Mutating a minibinder against a proteophosphoglycan

The target is a proteophosphoglycan from Alphaproteobacteria: MHIDRGGVWHYLNSPIGRKELVRLFSTVLRRDDDGDYWLITPAEVGRITVEDAPFLAVEMTVSGNGEEQIVTFRTNMDVLISVNDAHPIRVDINPDTDEPSPYLVMDGNIEALITRAVYYELVTLGHEKDGIFGIWSSGSFFSLGALSAKEAGT

The starting binder, which is the first template: MSEAEAEDELSEELRRLNEEFKEFLEEIAERQGDGSANERFFRFFFSILELMLREARERRERRQ

This is the structural model for those sequences.
């Protein structure tokens, strides 16, 4: 089984176009300490390949304001995850292009790629704190990486 | 939600998932003409359904 860069699950080179079936299999997805992904049940264990991240954060909602703000993502599997110290934002910067790859860290260190459109929405909530560009969520401040570097460079 | 309503919802969900699974397997079989490679996929599917049933039973027992 393979999960492509667009978050589409494939079995025997055929896309699983049935969202409820994909959601079912996603409930037994696990990540090991080496960063490899597996489906694990009492009856069966199987390695799977993941091109980038197994999930996408496809929608963002915001409640509260200031330091009491809570940022919540909806994944392509319709799971709601609030950004907090257990579920932080992590941003990789491509050193050649300075292009950010933002991720939401979910339980078990499983990640959701934050889509470009959602990331640009997230940036509109951003401001500088102690020289770092980021956002408040759940009483903590989370860096947005590339934009923090860009803001500091100006 | 009542206990009876939760059981009925679970039964409907399991039936839908079984239908979705069978339809997907039919799509693969039409393309490949051979279902033998699907045995491990069956084991995963039914093992996950068993986990769902076990969790629903455990939730009910905790609430009684």
């Amino acid at each position: 089984m393979h999960i492509d860069r667009g978050g589409v699950w494939h079995y025997l080179n055929s896309p699983i176009g049935r969202k409820e079936l994909v959601r079912l299999f996603s409930t037994v997805l696990r990540r090991d300490d080496d960063g490899d992904y597996w489906l694990i049940t009492p009856a069966e264990v199987g390695r799977i390949t993941v091109e980038d991240a197994p999930f996408l954060a496809v929608e963002m909602t915001v409640s509260g304001n200031g330091e009491e703000q809570i940022v919540t993502f909806r994944t392509n599997m319709d799971v709601l995850i609030s950004v907090n110290d257990a579920h932080p934002i992590r941003v990789d910067i491509n050193p050649d292009t300075d292009e950010p790859s933002p991720y939401l860290v979910m339980d078990g260190n499983i990640e959701a790629l934050i889509t470009r459109a959602v990331y640009y929405e997230l940036v509109t909530l951003g401001h500088e704190k102690d020289g770092i560009f980021g956002i408040w969520s759940s009483g903590s401040f989370f860096s947005l990486g590339a934009l923090s570097a860009k803001e500091a460079g100006t | 939600m009542s206990e009876a309503e939760a059981e009925d919802e679970l039964s409907e969900e399991l039936r839908r998932l079984n239908e979705e699974f069978k339809e997907f397997l039919e799509e693969i079989a039409e393309r490949q003409g051979d279902g033998s490679a699907n045995e491990r996929f069956f084991r995963f599917f039914f093992s996950i359904l068993e986990l769902m049933l076990r969790e629903a039973r455990e939730r009910r027992e905790r609430r009684q």

All structures and binding changes here are computed predictions, and none has been confirmed by measurement.

Carrying I28V, the binder is predicted to attach about as firmly as before. I28, on its first helix, rests against target Y11, while the shorter valine touches target L12 instead. Trading one hydrophobic contact for another plausibly evens out, and the template stays.

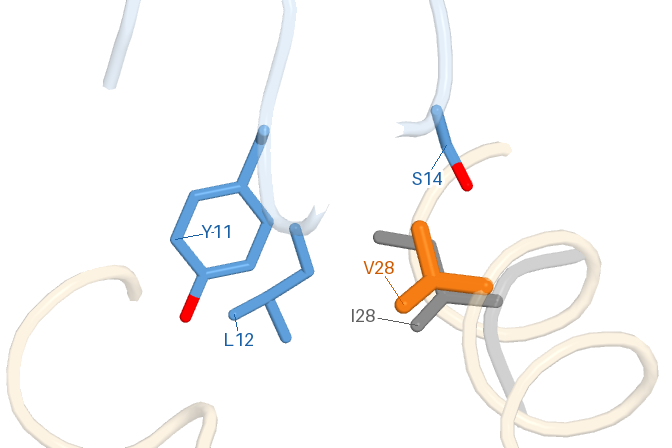
I28V near target Y11, L12 and S14, with the old side chain gray, the new one orange and target residues blue. Each close-up shows one of several predicted models, with close polar atoms joined by dashes; the text counts only contacts that most of the models share.

The predicted effect of E20D, also on the first helix, is neutral. Aspartate keeps the negative charge but has less reach, so it still touches target R18 without forming the glutamate's salt bridge. That bridge looks dispensable, perhaps because binder E23 and E27 also pair with R18. The mutation is not kept.

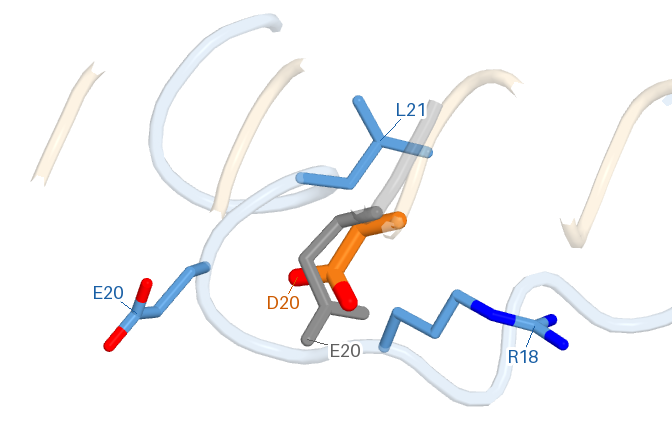
E20D beside target R18, E20 and L21.

In the Q32H, A37S, F44L mutant, the modelled interaction is strengthened. Q32 lay against target L12, and the histidine hydrogen bonds to that residue's backbone. On the second helix, S37 loses the alanine's backbone hydrogen bond to target Y11. L44 keeps target F25 and L39 but gives up the phenylalanine's contacts with T41, E44, V45 and G46. Fewer contacts can evidently accompany a better prediction, though no single mutation can take the credit. This becomes the template.

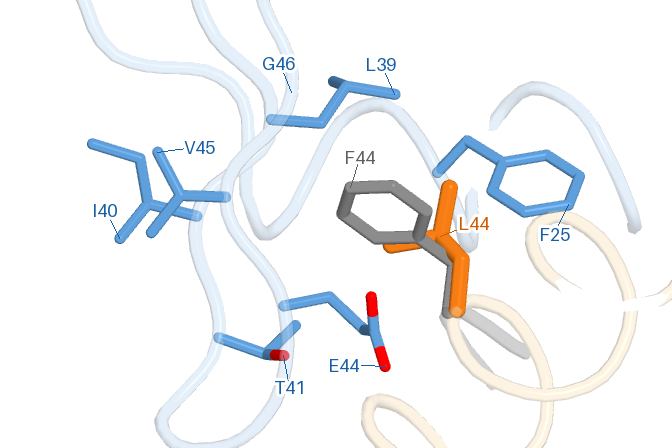
F44L among target F25, L39, T41, E44, V45 and G46.

Introduced into the new template, F21W produces a predicted loss in binding. F21 sits against target L21 from the first helix, whereas tryptophan only grazes L21 and F25, and binder F45 loses its own contact with F25. The larger ring probably fits poorly and disturbs its neighbors, so F21 stays.

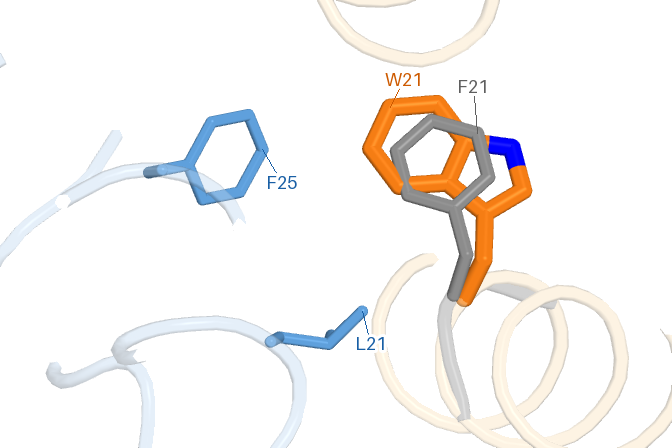
F21W beside target L21 and F25.

Quick pass on R31Q with M52L: the pair seems binding-neutral in the model. Glutamine preserves the arginine's hydrogen bond to target S14, which needs no charge. M52, on the second helix, only brushed target L24, and leucine makes no lasting contact. Little changes, and neither is kept.

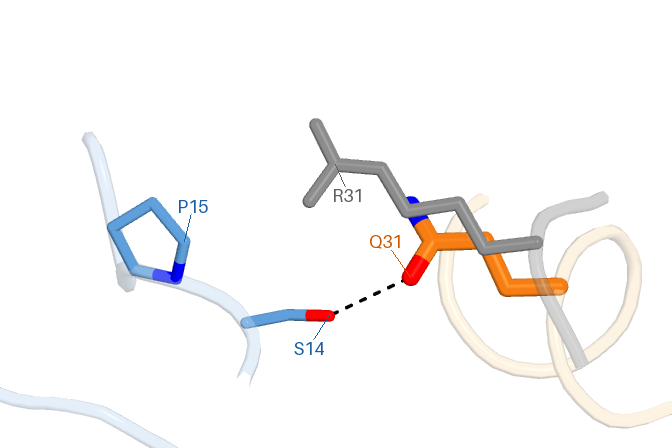
R31Q near target S14 and P15.

Under L17F and E23D, both on the first helix, predicted affinity goes down. F17 touches target E20 and L24 just as leucine did, and D23 retains the salt bridge to target R18. Binder E20 loses its bridge to R18, but that was tolerated earlier, so the contacts don't really explain the drop. Both are discarded.

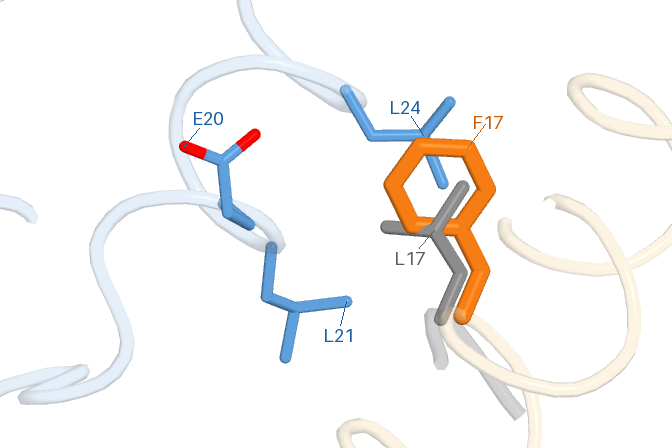
L17F beside target E20, L21 and L24.

With F24Y, the binder is expected to hold on with equal firmness. F24 extends from the first helix to target Y11, I16 and L21. Tyrosine keeps that hydrophobic patch covered and also reaches R18. The added hydroxyl appears tolerated without paying off, and the template is unchanged.

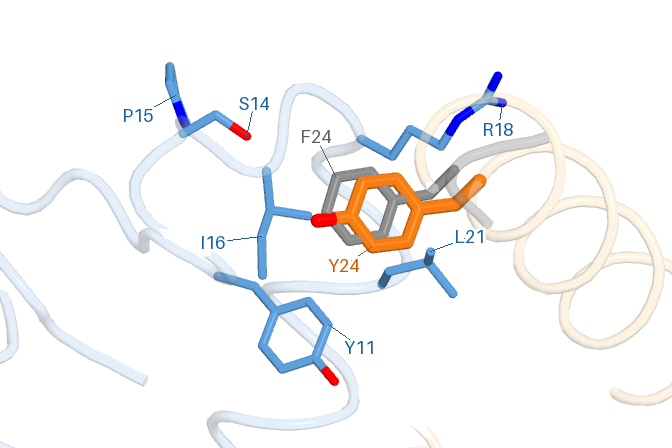
F24Y with target Y11, I16, R18 and L21.

Judged against the template, the computed effect of F21Q is neutral. Glutamine still lies against target L21, while hydrogen bonds around target Y11 and L12 reshuffle. Taken with the tryptophan result, this suggests that position 21 needs no aromatic ring but has limited room. F21 is retained.

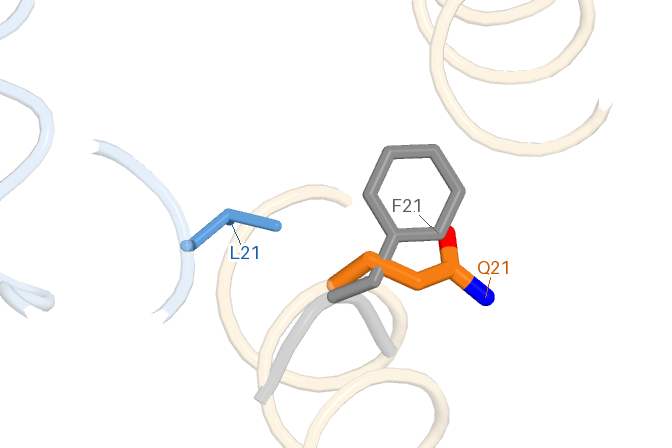
F21Q against target L21.

In the F24W mutant, the predicted interaction is weakened. Tryptophan touches the same target residues as tyrosine did, but binder F45 loses target F25, just as it did with F21W. Extra bulk here may unsettle the neighboring hydrophobic contacts, and the mutation is dropped.

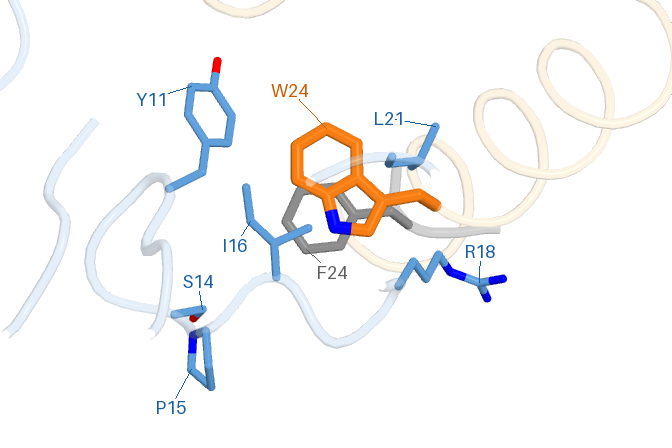
F24W with target Y11, I16, R18 and L21.

Placed early in the second helix, N38Y produces no net change in modelled binding. The asparagine's hydrogen bond to target Y11 gives way to ring contacts with Y11 and L12. One kind of interaction seems to compensate for the other, and N38 stays.

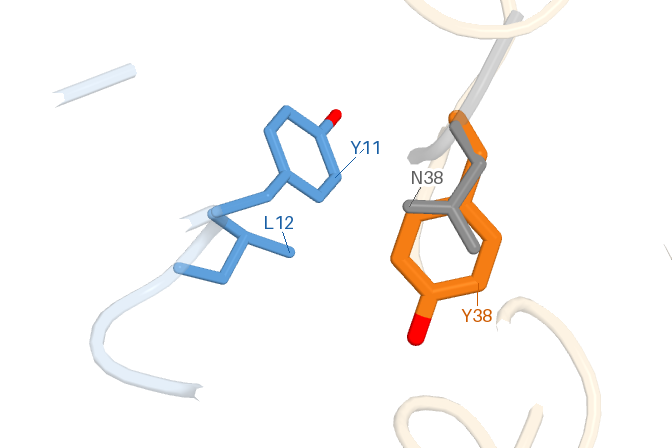
N38Y beside target Y11 and L12.

A quick look at R31S: it seems neutral for predicted binding. Serine is apparently too short to keep the hydrogen bond to target S14 and hardly reaches it, which suggests that the bond contributes little. The template keeps R31.

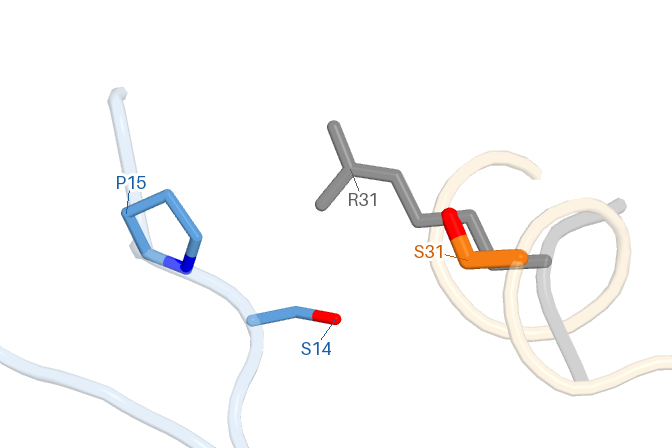
R31S near target S14 and P15.

Under I48A, computed affinity goes up. I48, on the second helix, meets target L24, F25 and V28, and alanine keeps L24 and V28 with only a methyl group. Meanwhile binder E20 swaps its R18 salt bridge for hydrogen bonds to the backbone of target E20 and L21. Removing a branched side chain may let the binder settle more comfortably against the target helix. This is the new template.

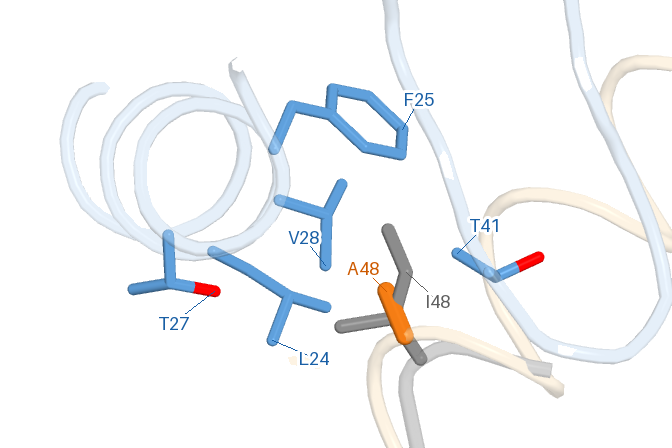
I48A facing target L24, F25 and V28.

Carrying L51Q, the binder is predicted to attach far less firmly. L51 covers target T41 and P42 from late in the second helix. The mutant cannot be placed on the target with confidence, so its contacts are unknown. A polar amide is presumably a poor substitute for leucine against a proline ring, and L51 stays.

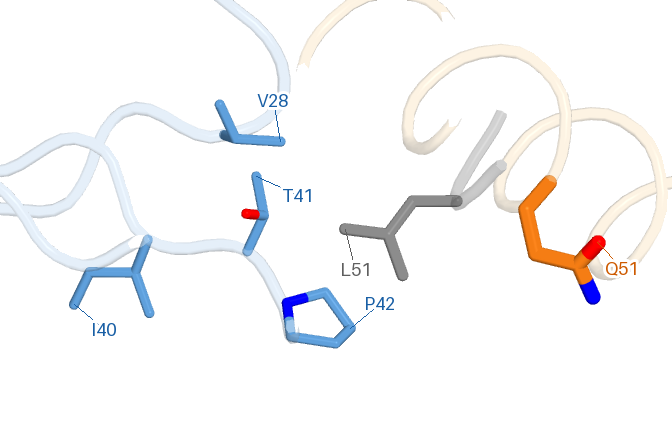
L51Q laid onto the earlier design's pose, near target V28, T41 and P42.

The effect of F24L with L49V is a reduction in predicted binding. Leucine at 24 holds target I16 and L21 but loses Y11 and S14, while position 49, on the second helix, only skims target L24 either way. Binder A48 also loses target V28. Losing the ring is the likelier cause, although the pair isn't separated. Neither is kept.

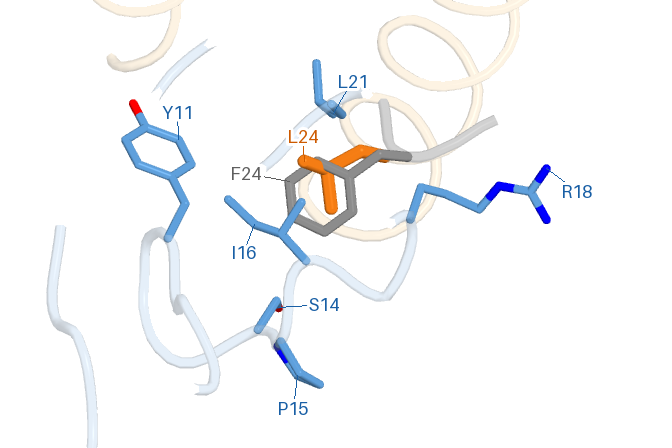
F24L with target Y11, S14, I16 and L21.

In the E23D, F24Y, R43A mutant, the modelled interaction is weakened. D23 forms a salt bridge to target R18, which E23 scarcely touches in this template, and Y24 trades target S14 for R18. On the second helix, A43 still touches target E44 but cannot make the arginine's salt bridge. Binder E20 also loses its hydrogen bonds to the target backbone. F24Y alone was neutral earlier, so suspicion falls on the other two, and the set is dropped.

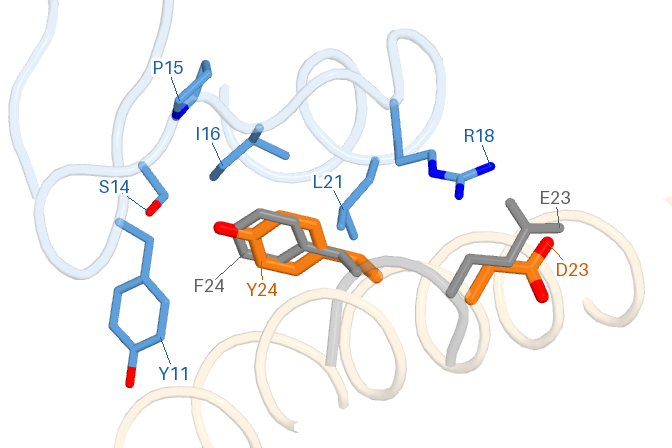
F24Y and E23D near target Y11, I16, R18 and L21.

Introduced into the second helix, S47G produces a predicted gain in binding. Serine hydrogen bonds to target T41, whereas glycine only lightly touches T41, P42 and A43. Binder R43 now reaches target A43 and binder L44 reaches target E44, though other contacts are lost. Glycine usually costs helix stability, but clearing room beside this target loop may be worth more than the hydrogen bond. The mutant becomes the template.

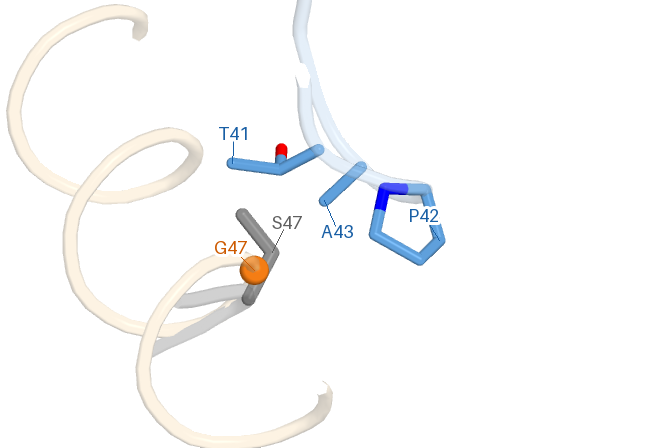
S47G beside target T41, P42 and A43.

Quick pass on E23K with L51E: the pair seems to hurt predicted binding badly. No reliable pose emerges, so any explanation is tentative. Lysine replaces a salt-bridge partner of target R18 with a like charge, and glutamate puts a charge where leucine met target P42. The latter echoes L51Q, but either could contribute. Both are discarded.

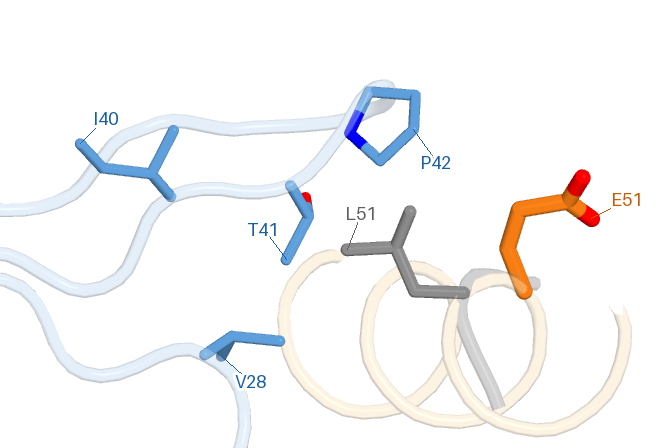
L51E laid onto the earlier design's pose, near target V28, T41 and P42.

Under E20D and G35H, predicted affinity goes up. D20 gives up the hydrogen bonds to the backbone of target E20 and L21 and makes a backbone hydrogen bond with R18, although it sits near the like charge of target E20. In the loop between the binder's helices, histidine reaches target L12, where glycine made no lasting contact. Binder S37 and N38 also gain hydrogen bonds to target Y11. E20D alone was neutral, which hints at G35H, but that was on a different template. Both are carried forward.

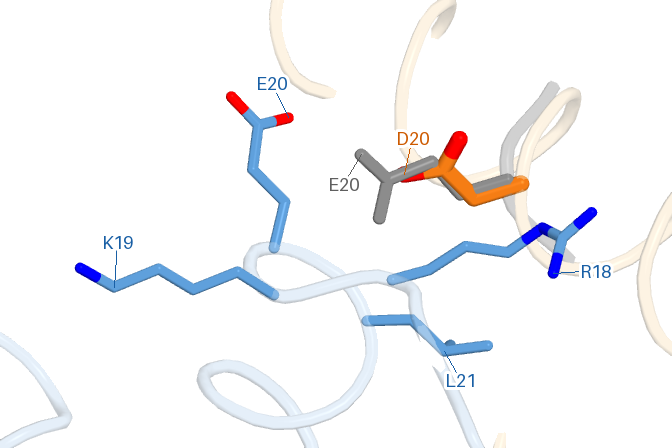
E20D near target R18, K19, E20 and L21.

Carrying F41I, the binder is expected to attach less firmly. From the second helix, both side chains touch target M1, Y11 and F25, so the contacts alone don't explain the loss. A flat ring may suit these aromatic neighbors better than a beta-branched side chain does. F41 stays.

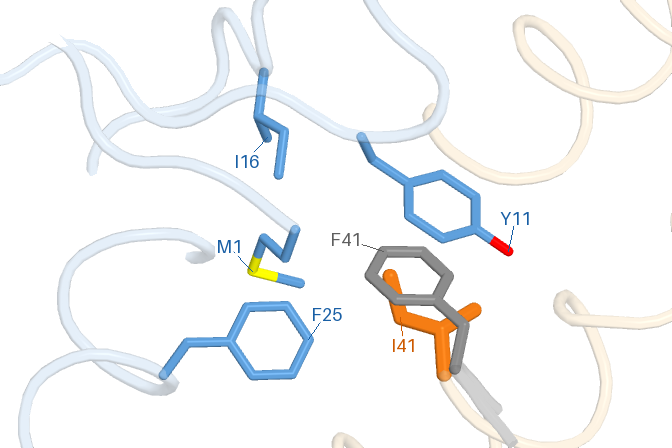
F41I among target M1, Y11, I16 and F25.

The best design overall combines E20D, Q32H, G35H, A37S, F44L, S47G and I48A. It has a confidently modelled interface and is predicted to bind far better than the starting binder.

Its sequence: MSEAEAEDELSEELRRLNEDFKEFLEEIAERHGDHSSNERFFRLFFGALELMLREARERRERRQ

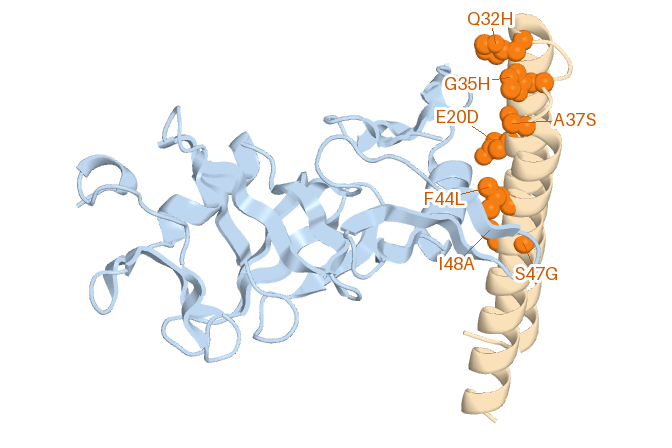
The final complex, with the target pale blue, the binder pale orange and side chains that differ from the start as orange spheres.

For this target, the predictions favor a hydrophobic face with carefully sized side chains. That means phenylalanine at binder 41 against target M1, Y11 and F25, phenylalanine or tyrosine at 24 against target Y11 and I16, and leucine at 51 against target P42. Binder F45 also spans target L21, L24 and F25, though it was never varied. Small residues are favored at binder 47 and 48, beside target T41 and V28, and leucine is accommodated at 44.

Around that core, the favored design offers acidic residues at 23 and 27 to target R18 and arginines at 40 and 43 to target E44. Its histidines at 32 and 35 meet target L12, and S37 and N38 hydrogen bond to target Y11, although most of these polar residues were never tested alone. Positions 28, 31 and 38 tolerate the changes tried. The predictions argue against tryptophan at 21 or 24, isoleucine at 41 and, most strongly, a polar side chain at 51.